A proline lies on a loop of the target, a flavin reductase, in a site that also holds several arginines and some nonpolar side chains. An 84-residue minibinder is modelled against this surface. All structures and binding outcomes here are computed predictions, not measurements.

Target sequence: MSGPPIEKRQFRSACAMFATGVTIVTAMAADGSAEGMTVNSFTSVSADPPQVLLCVDRHARMHDVFREGSFFAVNVLSESQREISTRFASPVEDRFSGVDWTAGETGAPLFPSTLAFFECAVRQTVVAGDHTIVIGEVVRLRATPGRPLLFFGSGYQRLGE

Starting binder: GKVKKKAKRAYKLIKKAMEDFGEDYDVDDDFLEALEEFFDKYKDEKSFDKLAMAFVEFLIEYLGFTDLSILDGFSDVDYDILKN

Predicted starting complex, target first:
């Protein structure tokens, strides 16, 4: 099948029409420092075993944290947490400075007042073009109902009334 | 002026970063004018962290990012320009 190539801006415009939640993905680096970045490509994969995935840009500073068997956490943000979403997407001097967090059972940083967290072990990574798909097996989780922080149309959004 | 000079430097840095990531975002003369407006709006902001966060939200909205993980790769961009 051959048609004109899909341009990146055309692809992005279509992708912008799919609403997502927003997460902060966290891990402890080998040197013991906390690392975290904003990711909106989270999805569930399997209930049995419990697995999730995220798609990480190959240029991301944290890209190489995701090695088979390493731990990470997915912190699902509430609508009141837009500021930390922007912070973990920004080149601020220390993303964790002034931000409350606790180590999960895996060591991965967890933020208070999130809608959910998933503590994961990396099961598989798959290079797919300019991203790496990271499949994590969930070893611990918690959910607390609330209103989500959303991303749609290339912008932060809130649930309507 | 000082705002226009800062905007031109930021324009060059963002254009270079987009090219290095292989992205085809529209980094044109309209983007330069938007940068001038941004830096004029924030010309009295003294907090680097607040300015950096405002700048990232500006980039998301103006350039139409759909994938927030790309912004972690921007950690290699020299944002010192935001300080002055």
């Amino acid at each position: 099948m051959s048609g004109p190539p899909i341009e990146k801006r055309q692809f992005r415009s279509a992708c912008a029409m799919f609403a997502t939640g927003v997460t902060i993905v966290t891990a402890m680096a080998a040197d013991g420092s906390a690392e975290g970045m904003t990711v909106n490509s989270f999805t569930s994969v399997s209930a049995d075993p419990p697995q999730v995935l995220l798609c990480v840009d190959r240029h991301a500073r944290m890209h190489d944290v995701f090695r088979e068997g390493s731990f990470f956490a997915v912190n699902v943000l509430s609508e009141s947490q837009r500021e930390i979403s922007t912070r973990f997407a920004s080149p601020v001097e220390d993303r964790f400075s002034g931000v409350d967090w606790t180590a999960g059972e895996t060591g991965a940083p967890l933020f208070p007042s999130t809608l959910a967290f998933f503590e994961c072990a990396v099961r598989q990574t798959v290079v797919a073009g300019d991203h790496t798909i990271v499949i994590g097996e969930v070893v611990r989780l918690r959910a607390t109902p609330g209103r989500p922080l959303l991303f749609f149309g290339s912008g932060y959004q809130r649930l309507g009334e | 002026g000082k705002v226009k000079k800062k905007a031109k430097r930021a324009y060059k840095l963002i254009k270079k970063a987009m090219e290095d990531f292989g992205e085809d975002y529209d980094v044109d003369d309209d983007f330069l004018e938007a940068l001038e407006e941004f830096f004029d709006k924030y010309k009295d902001e003294k907090s680097f962290d607040k300015l950096a966060m405002a700048f990232v939200e500006f980039l998301i909205e103006y350039l139409g990012f759909t994938d927030l993980s790309i912004l972690d790769g921007f950690s290699d961009v020299d944002y010192d320009i935001l300080k002055n």

Each trial mutates the incumbent, the best binder so far, and is compared with it.

## Trial 1: M53Q and F65S

Are M53Q and F65S likely to harm binding? Yes, predicted binding falls sharply. In the binder's third helix, M53 rests against target E83, T86, R87 and V92, whereas glutamine keeps only E83 and a hydrogen bond to T86. In the following loop, serine loses F65's backbone hydrogen bond to target S154. The pose shifts, and neither mutation can be blamed alone.

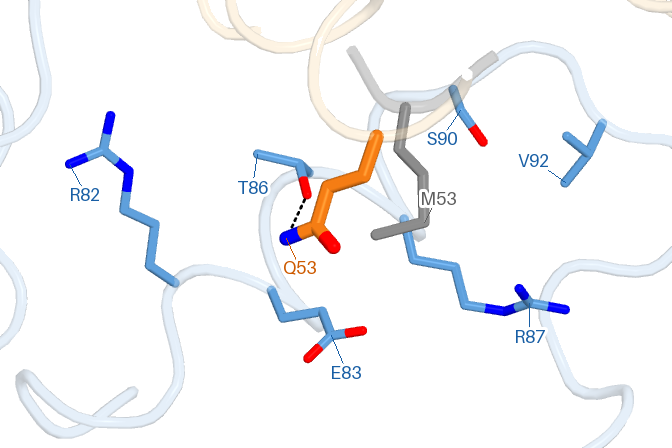
M53Q near target E83, T86, R87 and V92, with the old side chain gray, the new one orange and target residues blue. Here and below, any dashes link polar atoms that lie close in one sampled model; the discussion ignores those that don't recur across predictions.

## Trial 2: D49G

Would D49G disrupt binding? Yes, severely, in the model. D49, in the third helix, forms a salt bridge with target R87 and lies against V92. Glycine holds neither, and nearby binder A52 loses target P91. The aspartate may anchor this end of the helix.

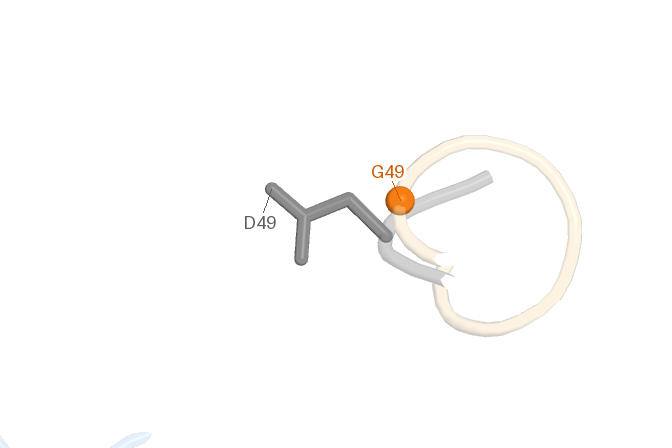
D49G, with the old binder laid onto the new pose and no target residue near enough to draw.

## Trial 3: D49R and I70V

Do D49R and I70V raise, lower or preserve binding? They lower predicted binding greatly. Arginine puts a positive charge where aspartate paired with target R87, and finds no stable partner. In the fourth helix, the shorter valine loses I70's contact with target D57. Either loss could contribute.

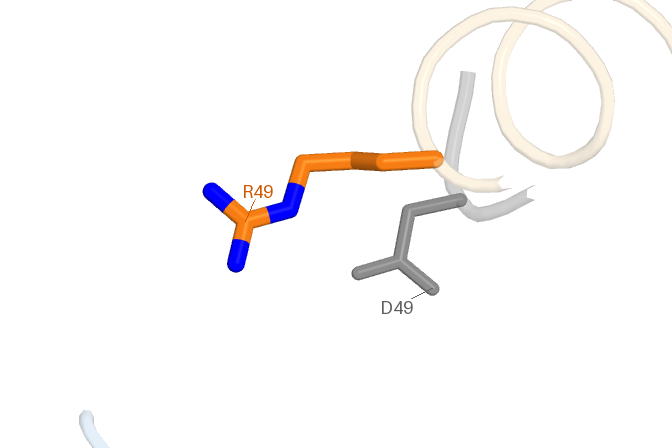
D49R, with the old binder overlaid on the new pose and no target residue within drawing range.

## Trial 4: D72G

Does D72G affect binding? It seems to: modelled binding weakens drastically. From the fourth helix, D72 nestles against target M37, A60 and R61, hydrogen-bonds to the backbone of R61 and M62, and pairs with R95. Glycine only grazes this region, so the missing carboxylate network probably explains the drop.

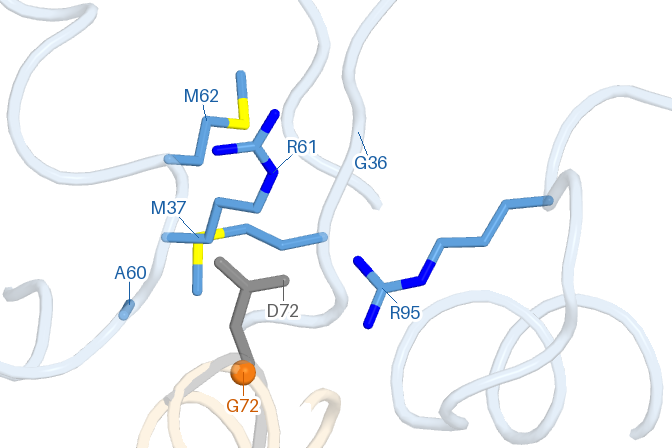
D72G among target M37, A60, R61, M62 and R95.

## Trial 5: F21M

Is F21M likely to be harmful? No, it is predicted to help, and this design becomes the incumbent. Both side chains lie against target H59 from the first helix. Flexible methionine may fit more easily, though the unchanged contact does not explain the gain. Elsewhere, binder S75 gains a hydrogen bond to target R95 and binder D78 meets P91, while binder E23 loses its salt bridge to R12.

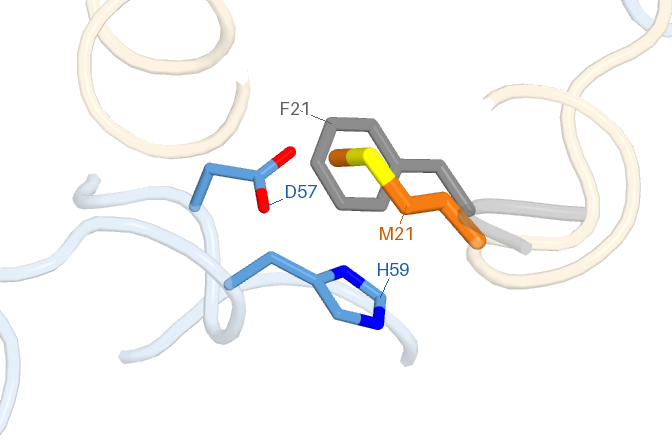
F21M beside target D57 and H59.

## Trial 6: S75N

Would S75N disrupt binding? No, predicted binding looks undisturbed, and the incumbent stays. S75, in the fourth helix, touches target R61 and hydrogen-bonds to R95. Asparagine keeps both, adds hydrogen bonds to R61 and the A89 backbone, and reaches S90 and P91. Extra contacts need not make a better design.

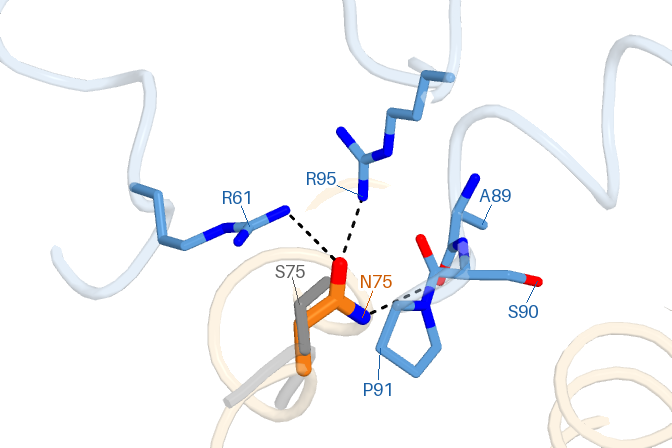
S75N with target R61, A89, S90, P91 and R95.

## Trial 7: A52R

Does A52R strengthen, weaken or preserve binding? It weakens it greatly in the prediction. A52 sits against target P91 from the third helix. Arginine keeps that contact and reaches V92, but brings its charge close to target R87, and binder D49 loses its salt bridge there. Repulsion and crowding are plausible causes.

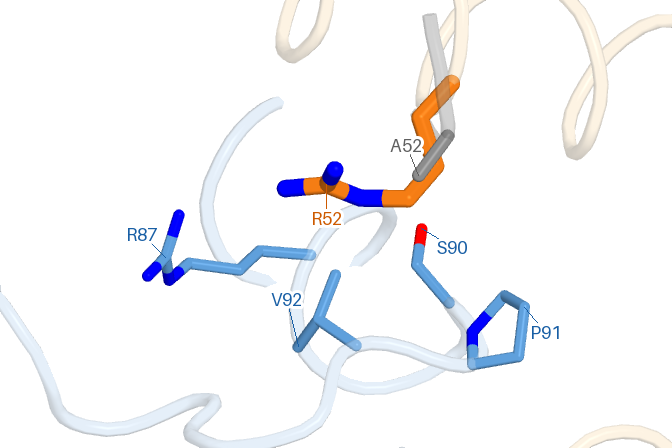
A52R next to target R87, P91 and V92.

## Trial 8: Y25E and S69N

Do Y25E and S69N change how the binder binds? Apparently so: computed binding is much weaker. Y25, in the loop after the first helix, leans on target R12, while glutamate merely brushes R9. In the fourth helix, asparagine loses S69's hydrogen bond to the backbone of target D57. Their effects cannot be separated.

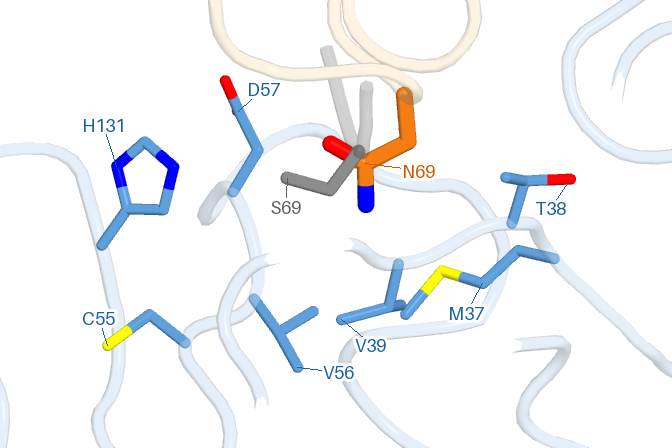
S69N near target M37, T38, V39 and D57.

## Trial 9: D49F and F65T

Are D49F and F65T likely to hurt? Yes, the predicted loss is large. In this incumbent, D49 also hydrogen-bonds to the backbone of target E93. Phenylalanine can form neither that bond nor the salt bridge, and hardly reaches R87. Threonine trades F65's backbone bond to target S154 for contact with R12, and the pose moves. Both mutations may share the cost.

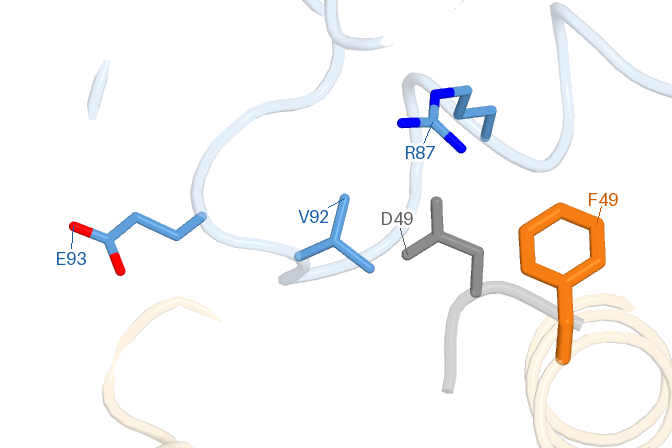
D49F with target R87, V92 and E93.

## Trial 10: D49Q

Would D49Q disrupt binding? Yes, modelled binding is badly disrupted. Glutamine still touches target V92 and hydrogen-bonds to R87, but the salt bridge and the bond to the E93 backbone are gone. A neutral hydrogen bond seems a poor substitute for the short, charged aspartate.

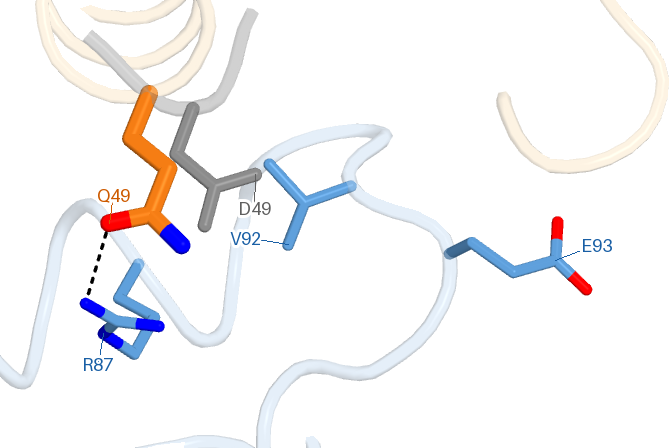
D49Q beside target R87, V92 and E93.

## Trial 11: F65N

Does F65N raise, lower or preserve binding? It lowers predicted binding. Asparagine retains the backbone hydrogen bond to target S154, so the contacts leave the decline unexplained. The phenyl ring may help shape the binder's own loop, which would also fit the serine and threonine trials.

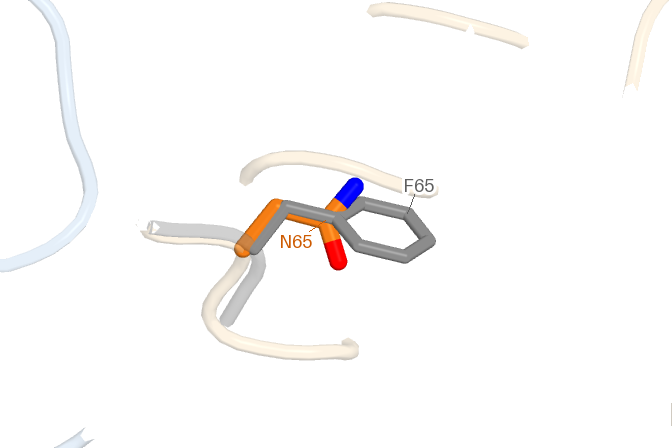
F65N, with no target residue close enough to draw.

## Trial 12: E57K and T66K

Do E57K and T66K affect binding? They seem to: predicted binding drops steeply. Binder E57, in the third helix, pairs with target R82 and hydrogen-bonds to T86, and lysine reverses the charge and loses both bonds. In the loop, K66 keeps T66's contacts with target R12 and A16 and adds S13 and S154, but loses the backbone bond to N40. Added positive charge may suit neither spot, though neither mutation is isolated.

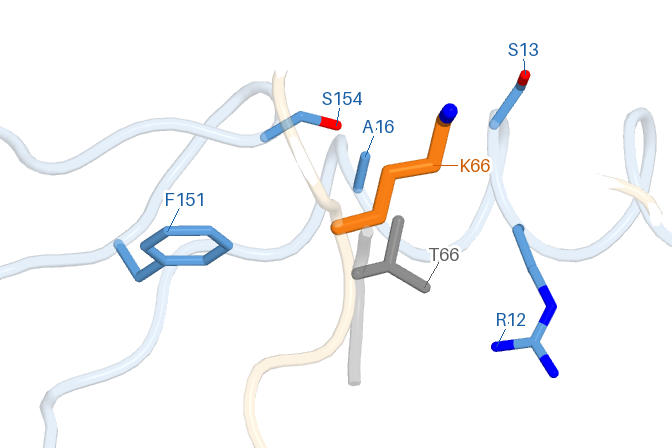
T66K among target R12, S13, A16 and S154.

## Trial 13: D49M

Is D49M likely to be harmful? Yes, very much so in the model. Methionine rests on target R87 and V92 but has none of aspartate's polar bonds. As with every earlier replacement here, the salt bridge disappears, and nonpolar contact evidently does not compensate.

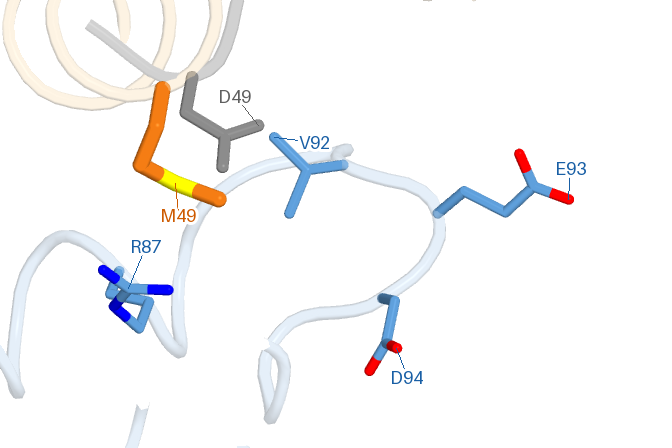
D49M against target R87, V92 and E93.

## Trial 14: D67E

Would D67E disrupt binding? Yes, predicted binding declines. In the loop before the fourth helix, the longer glutamate keeps D67's hydrogen bond to target H131, reaches S41 and escapes the like charge of target D57. That looks favorable locally, but farther away binder S75, D78 and K83 lose target R95, P91 and E93, respectively, which may outweigh it.

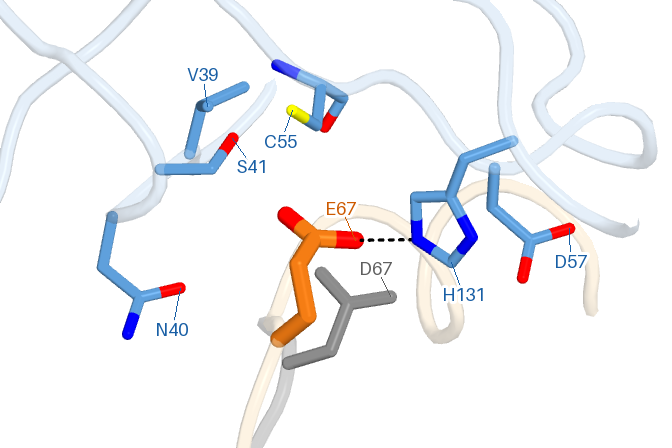
D67E near target S41, D57 and H131.

## Trial 15: S75W

Does S75W improve, reduce or preserve binding? It reduces computed binding. Tryptophan covers target S90 and P91 and hydrogen-bonds to the A89 backbone, but gives up serine's contacts with R61 and R95. Asparagine kept both without penalty, suggesting that these arginines matter.

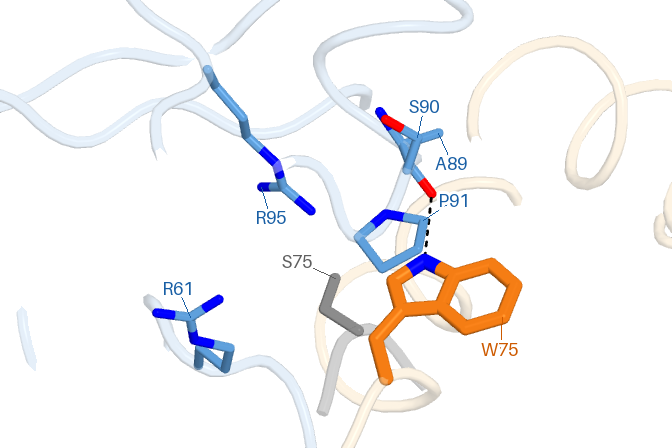
S75W with target R61, A89, S90, P91 and R95.

## Trial 16: E57Y

Does E57Y affect binding? It appears to: modelled binding is far weaker. Tyrosine lies against target R82 and Y156, but forfeits glutamate's salt bridge to R82 and hydrogen bond to T86. Lysine lost the same bonds, which points to a need for an acid here.

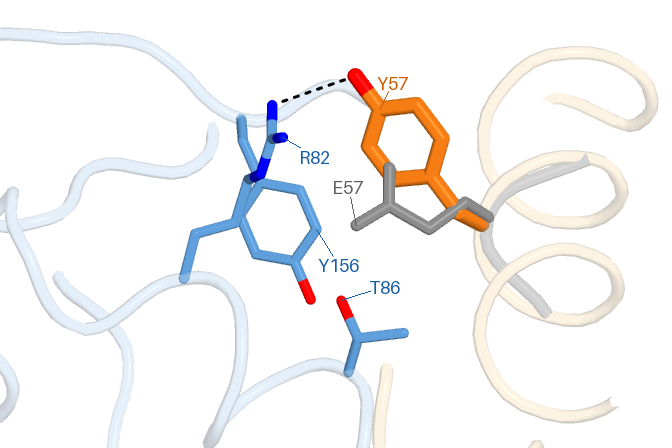
E57Y beside target R82, T86 and Y156.

## Trial 17: S75Y and D78L

Are S75Y and D78L likely to do harm? No, they are predicted to benefit binding, and both enter the incumbent. Tyrosine loses serine's hydrogen bond to target R95 but, unlike tryptophan, stays against R61 and R95 while covering S90 and P91. It also hydrogen-bonds to the V92 backbone. Nearby in the fourth helix, leucine replaces aspartate against target P91, plausibly a better match for that nonpolar ring. The credit belongs to the pair.

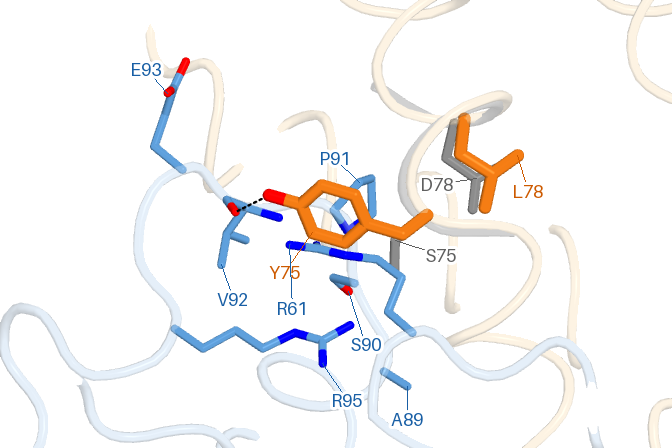
S75Y and D78L around target R61, S90, P91, V92 and R95.

## Trial 18: V77T

Would V77T disrupt binding? No, predicted binding is about the same, and the incumbent stays. Neither valine nor the similarly sized threonine makes lasting contact with the target from this fourth-helix position, which probably explains the indifference.

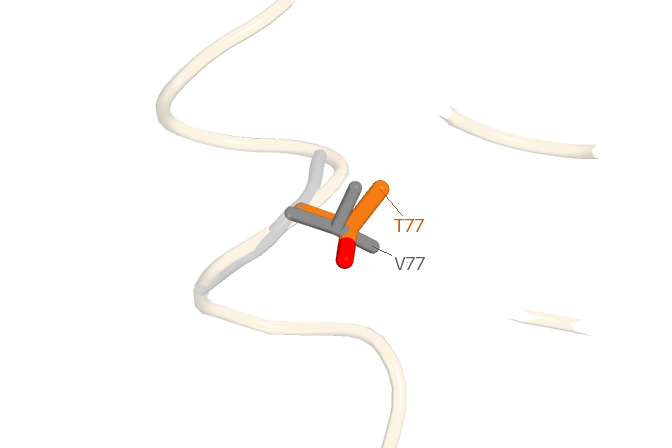
V77T, with no target residue near enough to show.

## What the target wants

The best design comes from trial 17 and carries F21M, S75Y and D78L. It is predicted to bind better than the start, with a confidently modelled interface.

Final binder: GKVKKKAKRAYKLIKKAMEDMGEDYDVDDDFLEALEEFFDKYKDEKSFDKLAMAFVEFLIEYLGFTDLSILDGFYDVLYDILKN

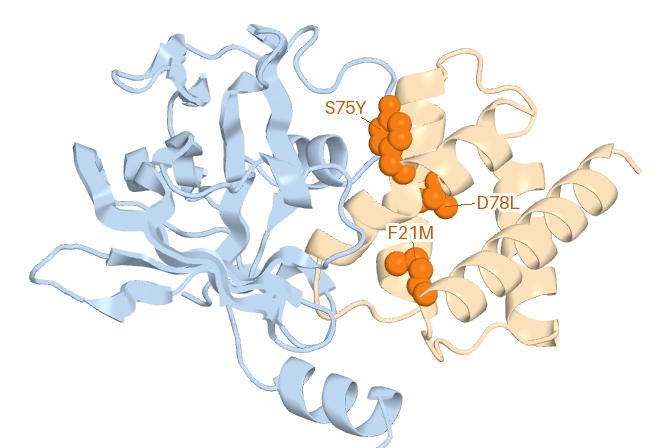
The final complex, with the target pale blue, the binder pale orange and side chains that differ from the start as orange spheres.

The predictions favor binder acids facing the target's arginines: D49 at R87, E57 at R82, and D72 at R95 and the nearby backbone. They also favor covering the target's P91 loop with a small A52 and the Y75 and L78 pair, while staying in touch with R61 and R95. Methionine is preferred to phenylalanine at binder position 21, against target H59.

In the binder's loop, the models prefer F65 and D67. Binder Y25, M53, T66, S69 and I70 seem worth keeping, though each is changed only alongside another mutation. The predictions argue against removing the anchoring acids, placing positive charge near target R87 or R82, and adding bulk that gains contacts at the expense of existing polar bonds.